# A minibinder against an actinomycete GntR regulator

A surface made of asparagines, small hydroxyl groups and flexible basic side chains poses an awkward problem, because water already serves those groups well. A binder has to replace the hydrogen bonds it displaces and make use of what little nonpolar surface is exposed. That was the situation at this site on a GntR family transcriptional regulator from Actinomycetes, where the sequence may represent just one domain.

Target sequence: MFDDTRPIFLQLADRVANDVLRGVYEEEQQVPSTNELAAYLRINPATAGKALNRLVDAGVLYKKRGIGMFVSTGAKALIADERQQAFVDRYVVPLIAEAGTLGLSTPDIVRLIEQKAKESAQ

Starting minibinder, 78 residues: GSLSDEEVLRALQEIMADPEKQKRFLERYFGGEEELSPEDRERLRRAVREGNLEELEEFFWDNVNEDMSDVVENFLSQ

The two are predicted to dock like this:
Amino acid sequence: MFDDTRPIFLQLADRVANDVLRGVYEEEQQVPSTNELAAYLRINPATAGKALNRLVDAGVLYKKRGIGMFVSTGAKALIADERQQAFVDRYVVPLIAEAGTLGLSTPDIVRLIEQKAKESAQ
Amino acid sequence: GSLSDEEVLRALQEIMADPEKQKRFLERYFGGEEELSPEDRERLRRAVREGNLEELEEFFWDNVNEDMSDVVENFLSQ
Repeated sequence: MFDDTRPIFLQLADRVANDVLRGVYEEEQQVPSTNELAAYLRINPATAGKALNRLVDAGVLYKKRGIGMFVSTGAKALIADERQQAFVDRYVVPLIAEAGTLGLSTPDIVRLIEQKAKESAQ
Repeated sequence: GSLSDEEVLRALQEIMADPEKQKRFLERYFGGEEELSPEDRERLRRAVREGNLEELEEFFWDNVNEDMSDVVENFLSQ
């Protein structure tokens, strides 16, 4: 379900985008309506609508008036590109800055990443 | 829901005329009156006052992504 650390509409928008990225919704597929999402998730339609409108504004979804909302052609690539940039900004840039503070070289960072990735796979 | 367009419009007009129903309606479907721009608030109030079905359908589609009848009938079923 949703956690209380972020607005529900942002979490819902992220979940729908994830479903597109992972292929749960195909490009050009109709997604659930505002009322359908609100009923299914037990949230106000305003919250569901805000999430869907955010995705329309981002170009992930588009509207067919009187019919519904659909995954845009190219949405998967768009989401992937935005997620990669967000990943770099949120995690990689601060990692490099903190590593610099600690005197860790780039090879040191790579070694630590490889070590922790191996531990997680175990 | 099987309400005619005229029945839906009258229900919406009654909702908007009752301050408590209006508040609950706007909160549920628009996030509250303050979430609507001044232009959209005036657009909605004028269209309801004038009974302008075409403008109301466009407004609900633009803001809620639902037909007017689906929104109003959903609200009445609460």

Nothing here was measured, and every structure and binding effect is a computational prediction.

In the starting model, the binder's second helix lay against target Asn44, Pro45 and Ala46. Its fourth helix met the strand and turn running from target Lys63 to Gly68, while the following loop and fifth helix reached target Thr34 and Asn35. Each new design was made from the working design, the best found up to that point, and compared with it.

## The loop beside target Thr34 and Asn35

With Glu66Leu, recognition of the target was predicted to improve. The binder's glutamate had hydrogen-bonded to target Ser33 and to the backbone of Thr34 and Asn35, while also packing against those last two residues. Leucine kept the packing and gave up the hydrogen bonds, and elsewhere binder Tyr29 and the backbone of binder Asp70 gained bonds to target Asn35. A carboxylate is costly to strip of water, so its bonds may not have repaid that cost, and leucine may also have let the neighbours settle more favourably. Leu66 entered the working design.

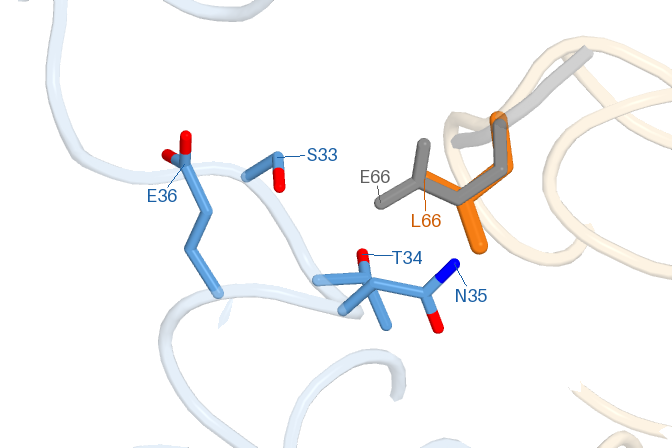
Glu66Leu beside target Ser33, Thr34, Asn35 and Glu36, with the old side chain in gray, the new one in orange and target residues in blue. These views use one predicted model apiece and draw its polar contacts as dashes; some don't hold up in repeat predictions, and the text doesn't count them.

## Along the target's strand and turn

The short version for Asp62Tyr/Asp67Tyr was much worse predicted binding. Binder Asp62 had bonded through its backbone to target Lys63, and Asp67 had only grazed target Gly66. The variant could not be placed reliably, so there were no new contacts to read. Two aromatic rings may have crowded this stretch, or the lost negative charge may have mattered beside a basic part of the target. Neither substitution was kept.

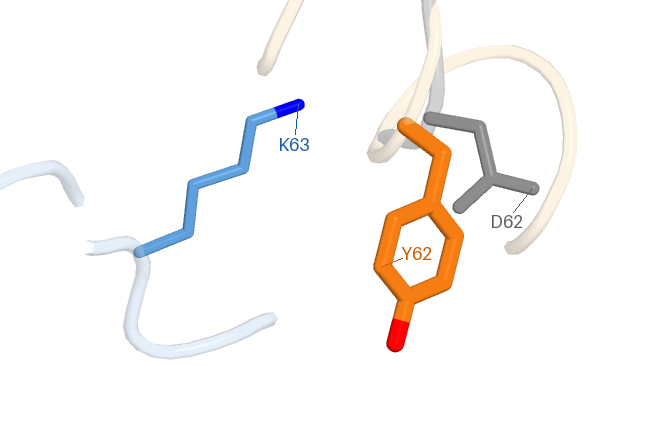
Asp62Tyr near target Lys63, with the variant laid onto the earlier design's pose.

Following Glu27Ile/Trp61Asn, the modelled complex was far less stable, and its arrangement was uncertain. Binder Glu27 had been at the fringe of target Asn44 and Ala46. Binder Trp61, by contrast, had rested against target Arg65, Gly66 and Gly68, with its backbone bonded to Lys63. That made the tryptophan the likelier culprit, although this pair alone could not establish it. Both were set aside.

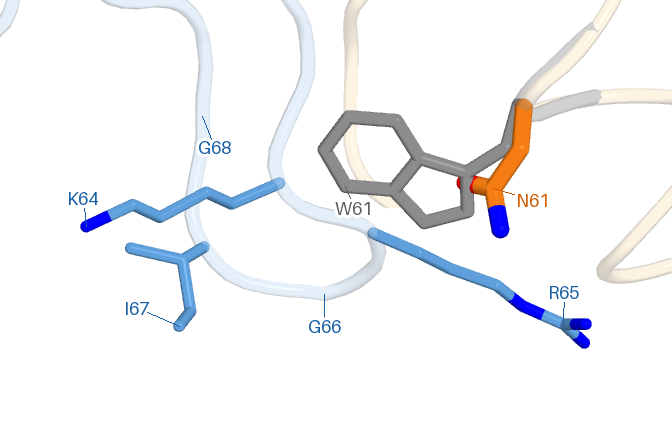
Trp61Asn against the target segment from Lys64 to Gly68, with the variant laid onto the earlier design's pose.

With Asn65Asp, recognition was expected to deteriorate sharply. Binder Asn65 had bridged a helix and a strand of the target, hydrogen-bonding to Asn53 and Lys63 while packing on Met69. The aspartate variant had no dependable binding mode. The two side chains are almost the same shape, but an amide can both donate and accept hydrogen bonds, whereas a carboxylate only accepts. The position probably needed the donor or could not accommodate a partly buried charge. Asn65 stayed.

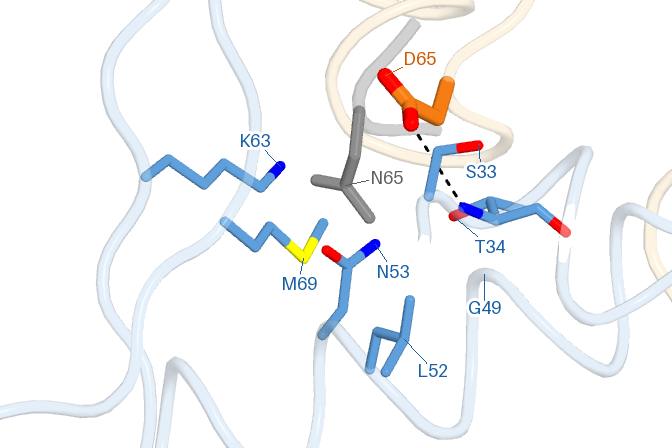
Asn65Asp among target Thr34, Gly49, Leu52, Asn53, Lys63 and Met69.

For Trp61Asn alone, the verdict was much weaker predicted binding, again without a trustworthy pose. This substitution was therefore enough to cause a loss like that of the earlier pair. Glycines leave a turn's backbone exposed, and a broad indole can lie against it and against the aliphatic part of an arginine. Asparagine presumably could not cover target Arg65, Gly66 and Gly68 in the same way. The working design kept its tryptophan.

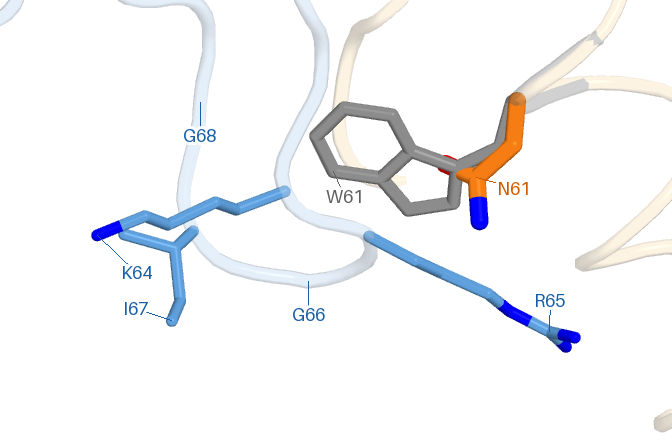
Trp61Asn beside target Lys64, Arg65, Gly66, Ile67 and Gly68, with the variant laid onto the earlier design's pose.

After Glu57Tyr, the complex was computed to be much less stable. Old and new side chains alike only brushed target Arg65, so the local contacts did not explain the loss. Farther away, the bonds from binder Tyr29 and the Asp70 backbone to target Asn35 disappeared, as did a bond from the binder's Asn63 backbone to target Asn53. Adding a ring or removing a charge at the rim may have shifted the whole binder. Glu57 was retained.

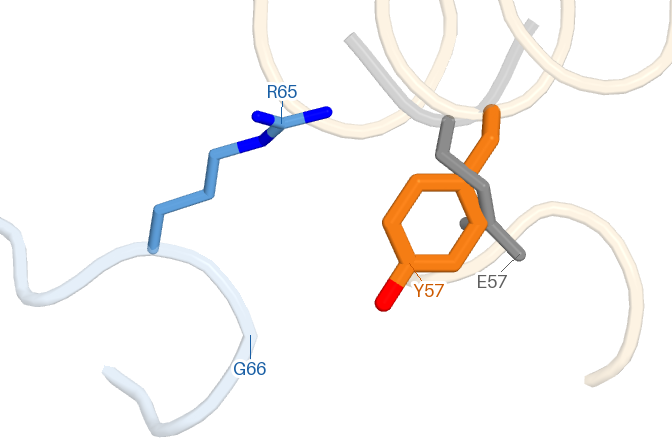
Glu57Tyr near target Arg65 and Gly66.

## Across the site, from target Asn35 and Pro45 to Arg65

With Phe30Arg/Asp70Trp, predicted recognition fell steeply, and no convincing complex emerged. Binder Phe30 had made only glancing contact with target Ala46, while the Asp70 backbone had bonded to target Asn35. Arginine might have disturbed the binder's own packing, or tryptophan might have obstructed the approach to Asn35. The two effects could not be separated, and the pair was dropped.

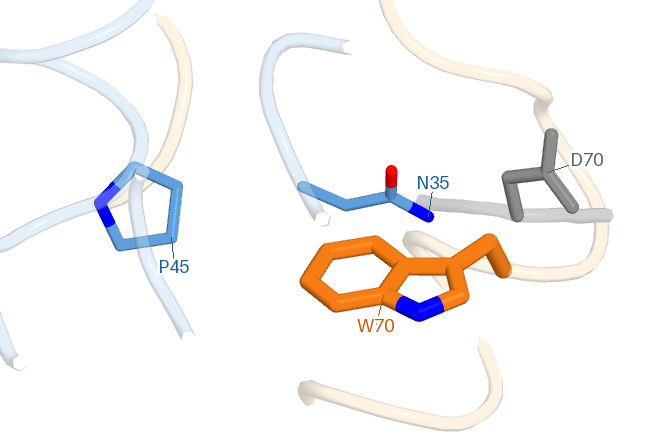
Asp70Trp near target Asn35 and Pro45.

The short version for Arg28Leu/Glu58Asp was better predicted binding. Binder Arg28 had hydrogen-bonded to target Asn44. Leucine packed against that residue instead, preserving both the contact with Pro45 and the backbone-to-backbone bond with Ala46. At binder position 58, glutamate had scarcely reached target Arg65, but aspartate formed a salt bridge with it. Leucine suits a proline's nonpolar ring, and a shorter acid has less flexibility to lose on pairing, so either could have supplied the gain. Both joined Leu66 in the working design.

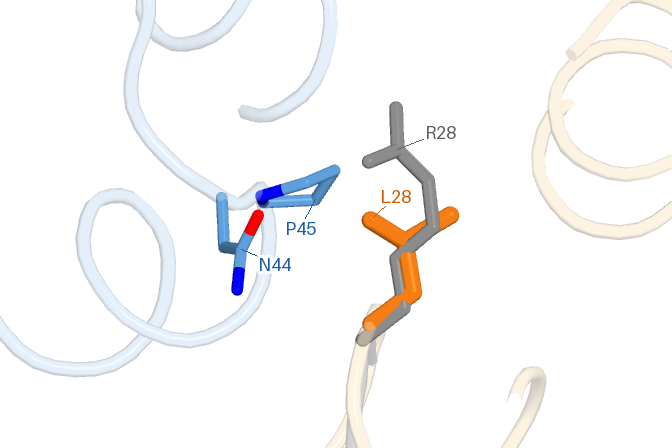
Arg28Leu against target Asn44 and Pro45.

## The fourth helix and the rim

Following Asp62Ser/Val64Gly, the modelled complex was far less stable. Binder position 62 lost its backbone bond to target Lys63, although Gly64 preserved the one to target Thr34. Binder Trp61 lost its bond to Lys63 and its packing on target Gly66, and binder Tyr29 let go of target Asn35. New packing between binder Asp58 and target Arg65 did not compensate. Both substitutions, glycine especially, could have loosened the end of the helix that presents these backbone groups. Neither was carried forward.

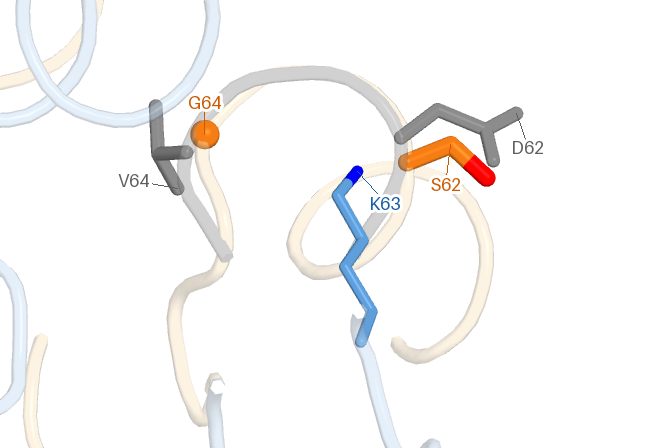
Val64Gly and Asp62Ser, shown with target Lys63.

With Glu57Asp, recognition was predicted to continue essentially unaltered. The binder's aspartate skirted target Arg65 just as the glutamate had. Taken with the tyrosine result, this suggested that the length of the acid mattered little, while charge or modest size might matter more. Glu57 remained.

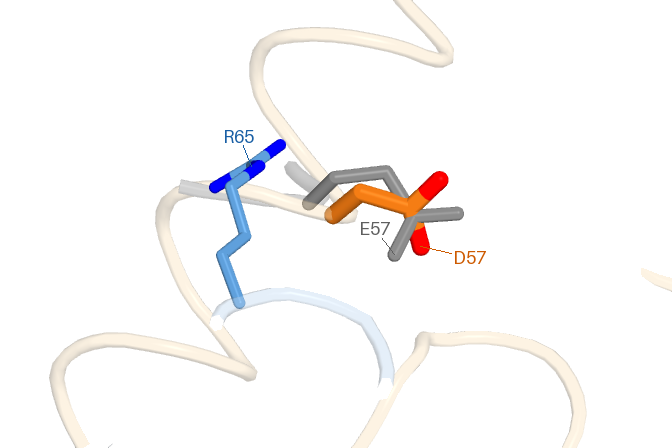
Glu57Asp near target Arg65.

For Glu27Ser, the summary was no real change in computed binding. Both binder side chains stayed at the margin of target Asn44 and Ala46, so the glutamate apparently contributed little there. It was left in place.

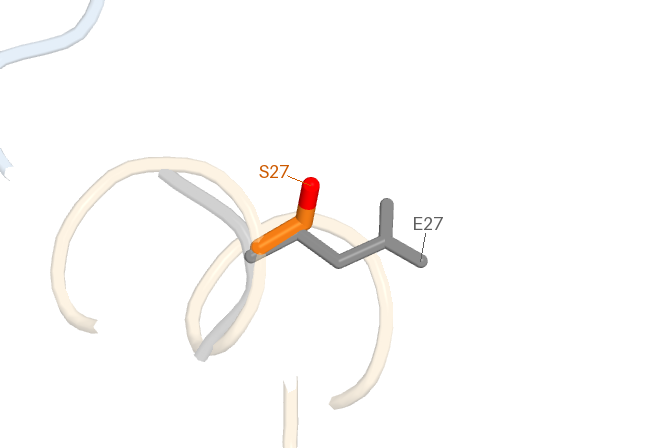
Glu27Ser, with no target residue close enough to be drawn.

After Leu28Tyr/Asn63Ser, the computed complex was about equally stable. The binder's tyrosine packed on target Asn44 and Pro45 as leucine had, and the backbone bond to Ala46 persisted. Binder Ser63 likewise kept the backbone bond to target Asn53. Binder Asn65 added packing on target Lys63, and binder Asn74 a hydrogen bond to target Asn35, without net benefit. Both positions seemed tolerant, although opposing effects could have cancelled. The working design was unchanged.

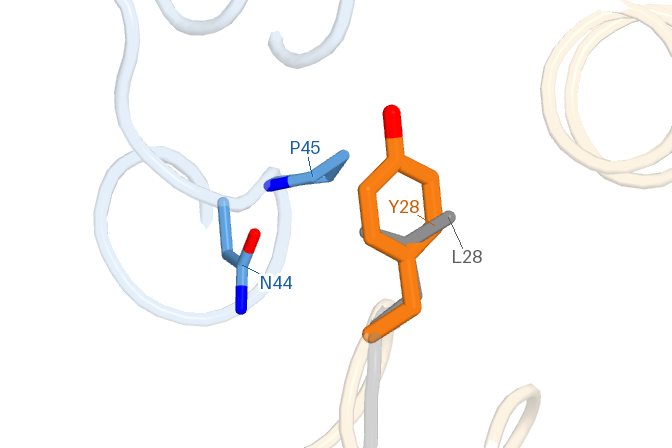
Leu28Tyr against target Asn44 and Pro45.

## Around target Asn35

With Asn74Asp, recognition was expected to deteriorate. The binder's aspartate still packed against target Asn35, but the bond from binder Tyr29 to that residue was lost. A new charge may have upset the neighbouring hydrogen-bond geometry, so Asn74 was kept.

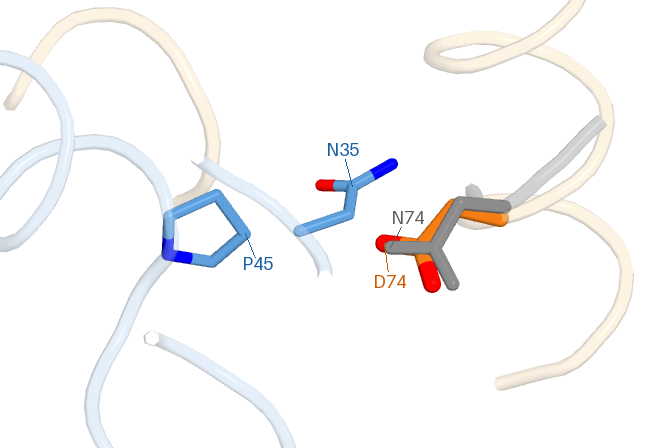
Asn74Asp near target Asn35 and Pro45.

The short version for Asp58Tyr/Asp70Tyr was much worse predicted binding, with no reliable placement on the target. Tyrosine could not reproduce the salt bridge from binder Asp58 to target Arg65. It also put a ring at binder position 70, whose backbone had bonded to target Asn35. Both designs with an aromatic residue there had fared badly, but each carried another substitution, leaving the cause open. The aspartates stayed.

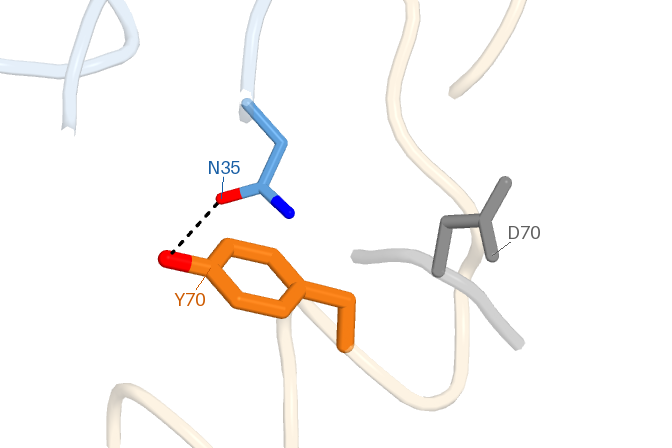
Asp70Tyr beside target Asn35.

Following Tyr29Phe/Gly31Ile, the predicted complex was much less stable and its geometry unresolved. Binder Tyr29 had packed on target Pro45 and bonded to Asn35, and phenylalanine lacks the hydroxyl for that bond. Binder Gly31, only just in reach of target Ala46, sat in a loop that may not accept a branched side chain. Either could have been responsible, and neither was adopted.

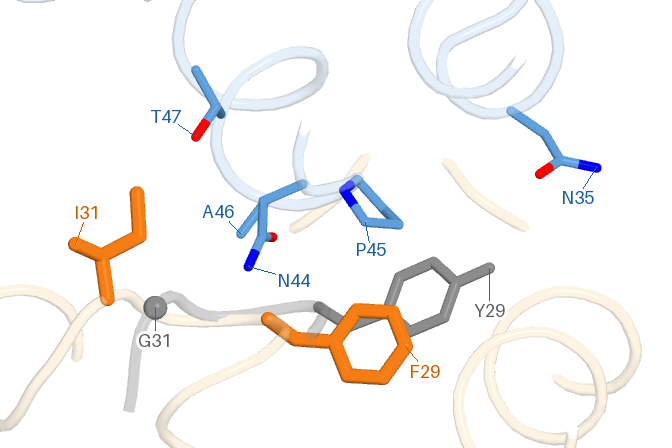
Tyr29Phe and Gly31Ile near target Asn35, Asn44, Pro45, Ala46 and Thr47.

With Tyr29Trp/Leu66Lys, predicted recognition worsened greatly, and the binder found no well-defined position. Tryptophan replaced the binder tyrosine spanning target Asn35 and Pro45 with a larger ring of different bonding geometry. Lysine returned a charge to where binder Leu66 had packed on target Thr34 and Asn35. Both were plausible liabilities, neither was tested alone, and the pair was discarded.

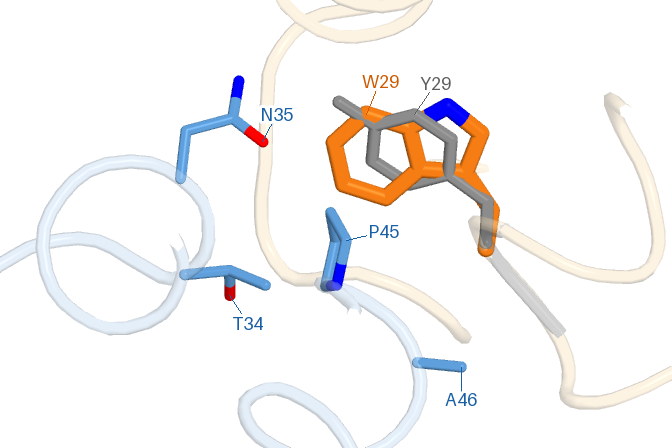
Tyr29Trp near target Thr34, Asn35, Pro45 and Ala46, with the variant laid onto the earlier design's pose.

## The complex as a whole

The best design carried Arg28Leu/Glu58Asp/Glu66Leu. It was predicted to bind far better than the starting minibinder, with a confidently modelled interface.

Final sequence: GSLSDEEVLRALQEIMADPEKQKRFLELYFGGEEELSPEDRERLRRAVREGNLEELEDFFWDNVNLDMSDVVENFLSQ

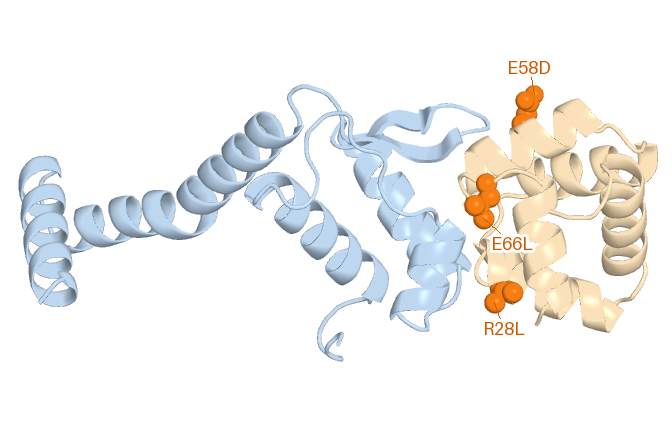
The final complex, with the target in pale blue, the binder in pale orange and side chains that differ from the start as orange spheres.

The predictions favoured a binder that combined nonpolar packing with well-placed neutral hydrogen bonds. The clearest preferences, each from a single substitution, were at binder positions 61, 65, 66 and 74. They favoured a broad tryptophan against the target's Arg65–Gly68 turn, an asparagine bridging target Asn53 and Lys63, a leucine on target Thr34 and Asn35, and a neutral amide beside Asn35.

Paired substitutions gave weaker support to binder leucine or tyrosine at 28 over target Pro45, tyrosine at 29 reaching Asn35, and aspartate at 58 paired with Arg65. The binder's backbone from 61 to 64 and at 70 also carried the interface, which argued for preserving its shape. The models disfavoured acids at binder positions 65, 66 and 74, a small polar residue at 61, and tyrosine at 57, where either acid served. Less certainly, they warned against glycine at 64 and aromatic rings at 58, 62, 67 or 70.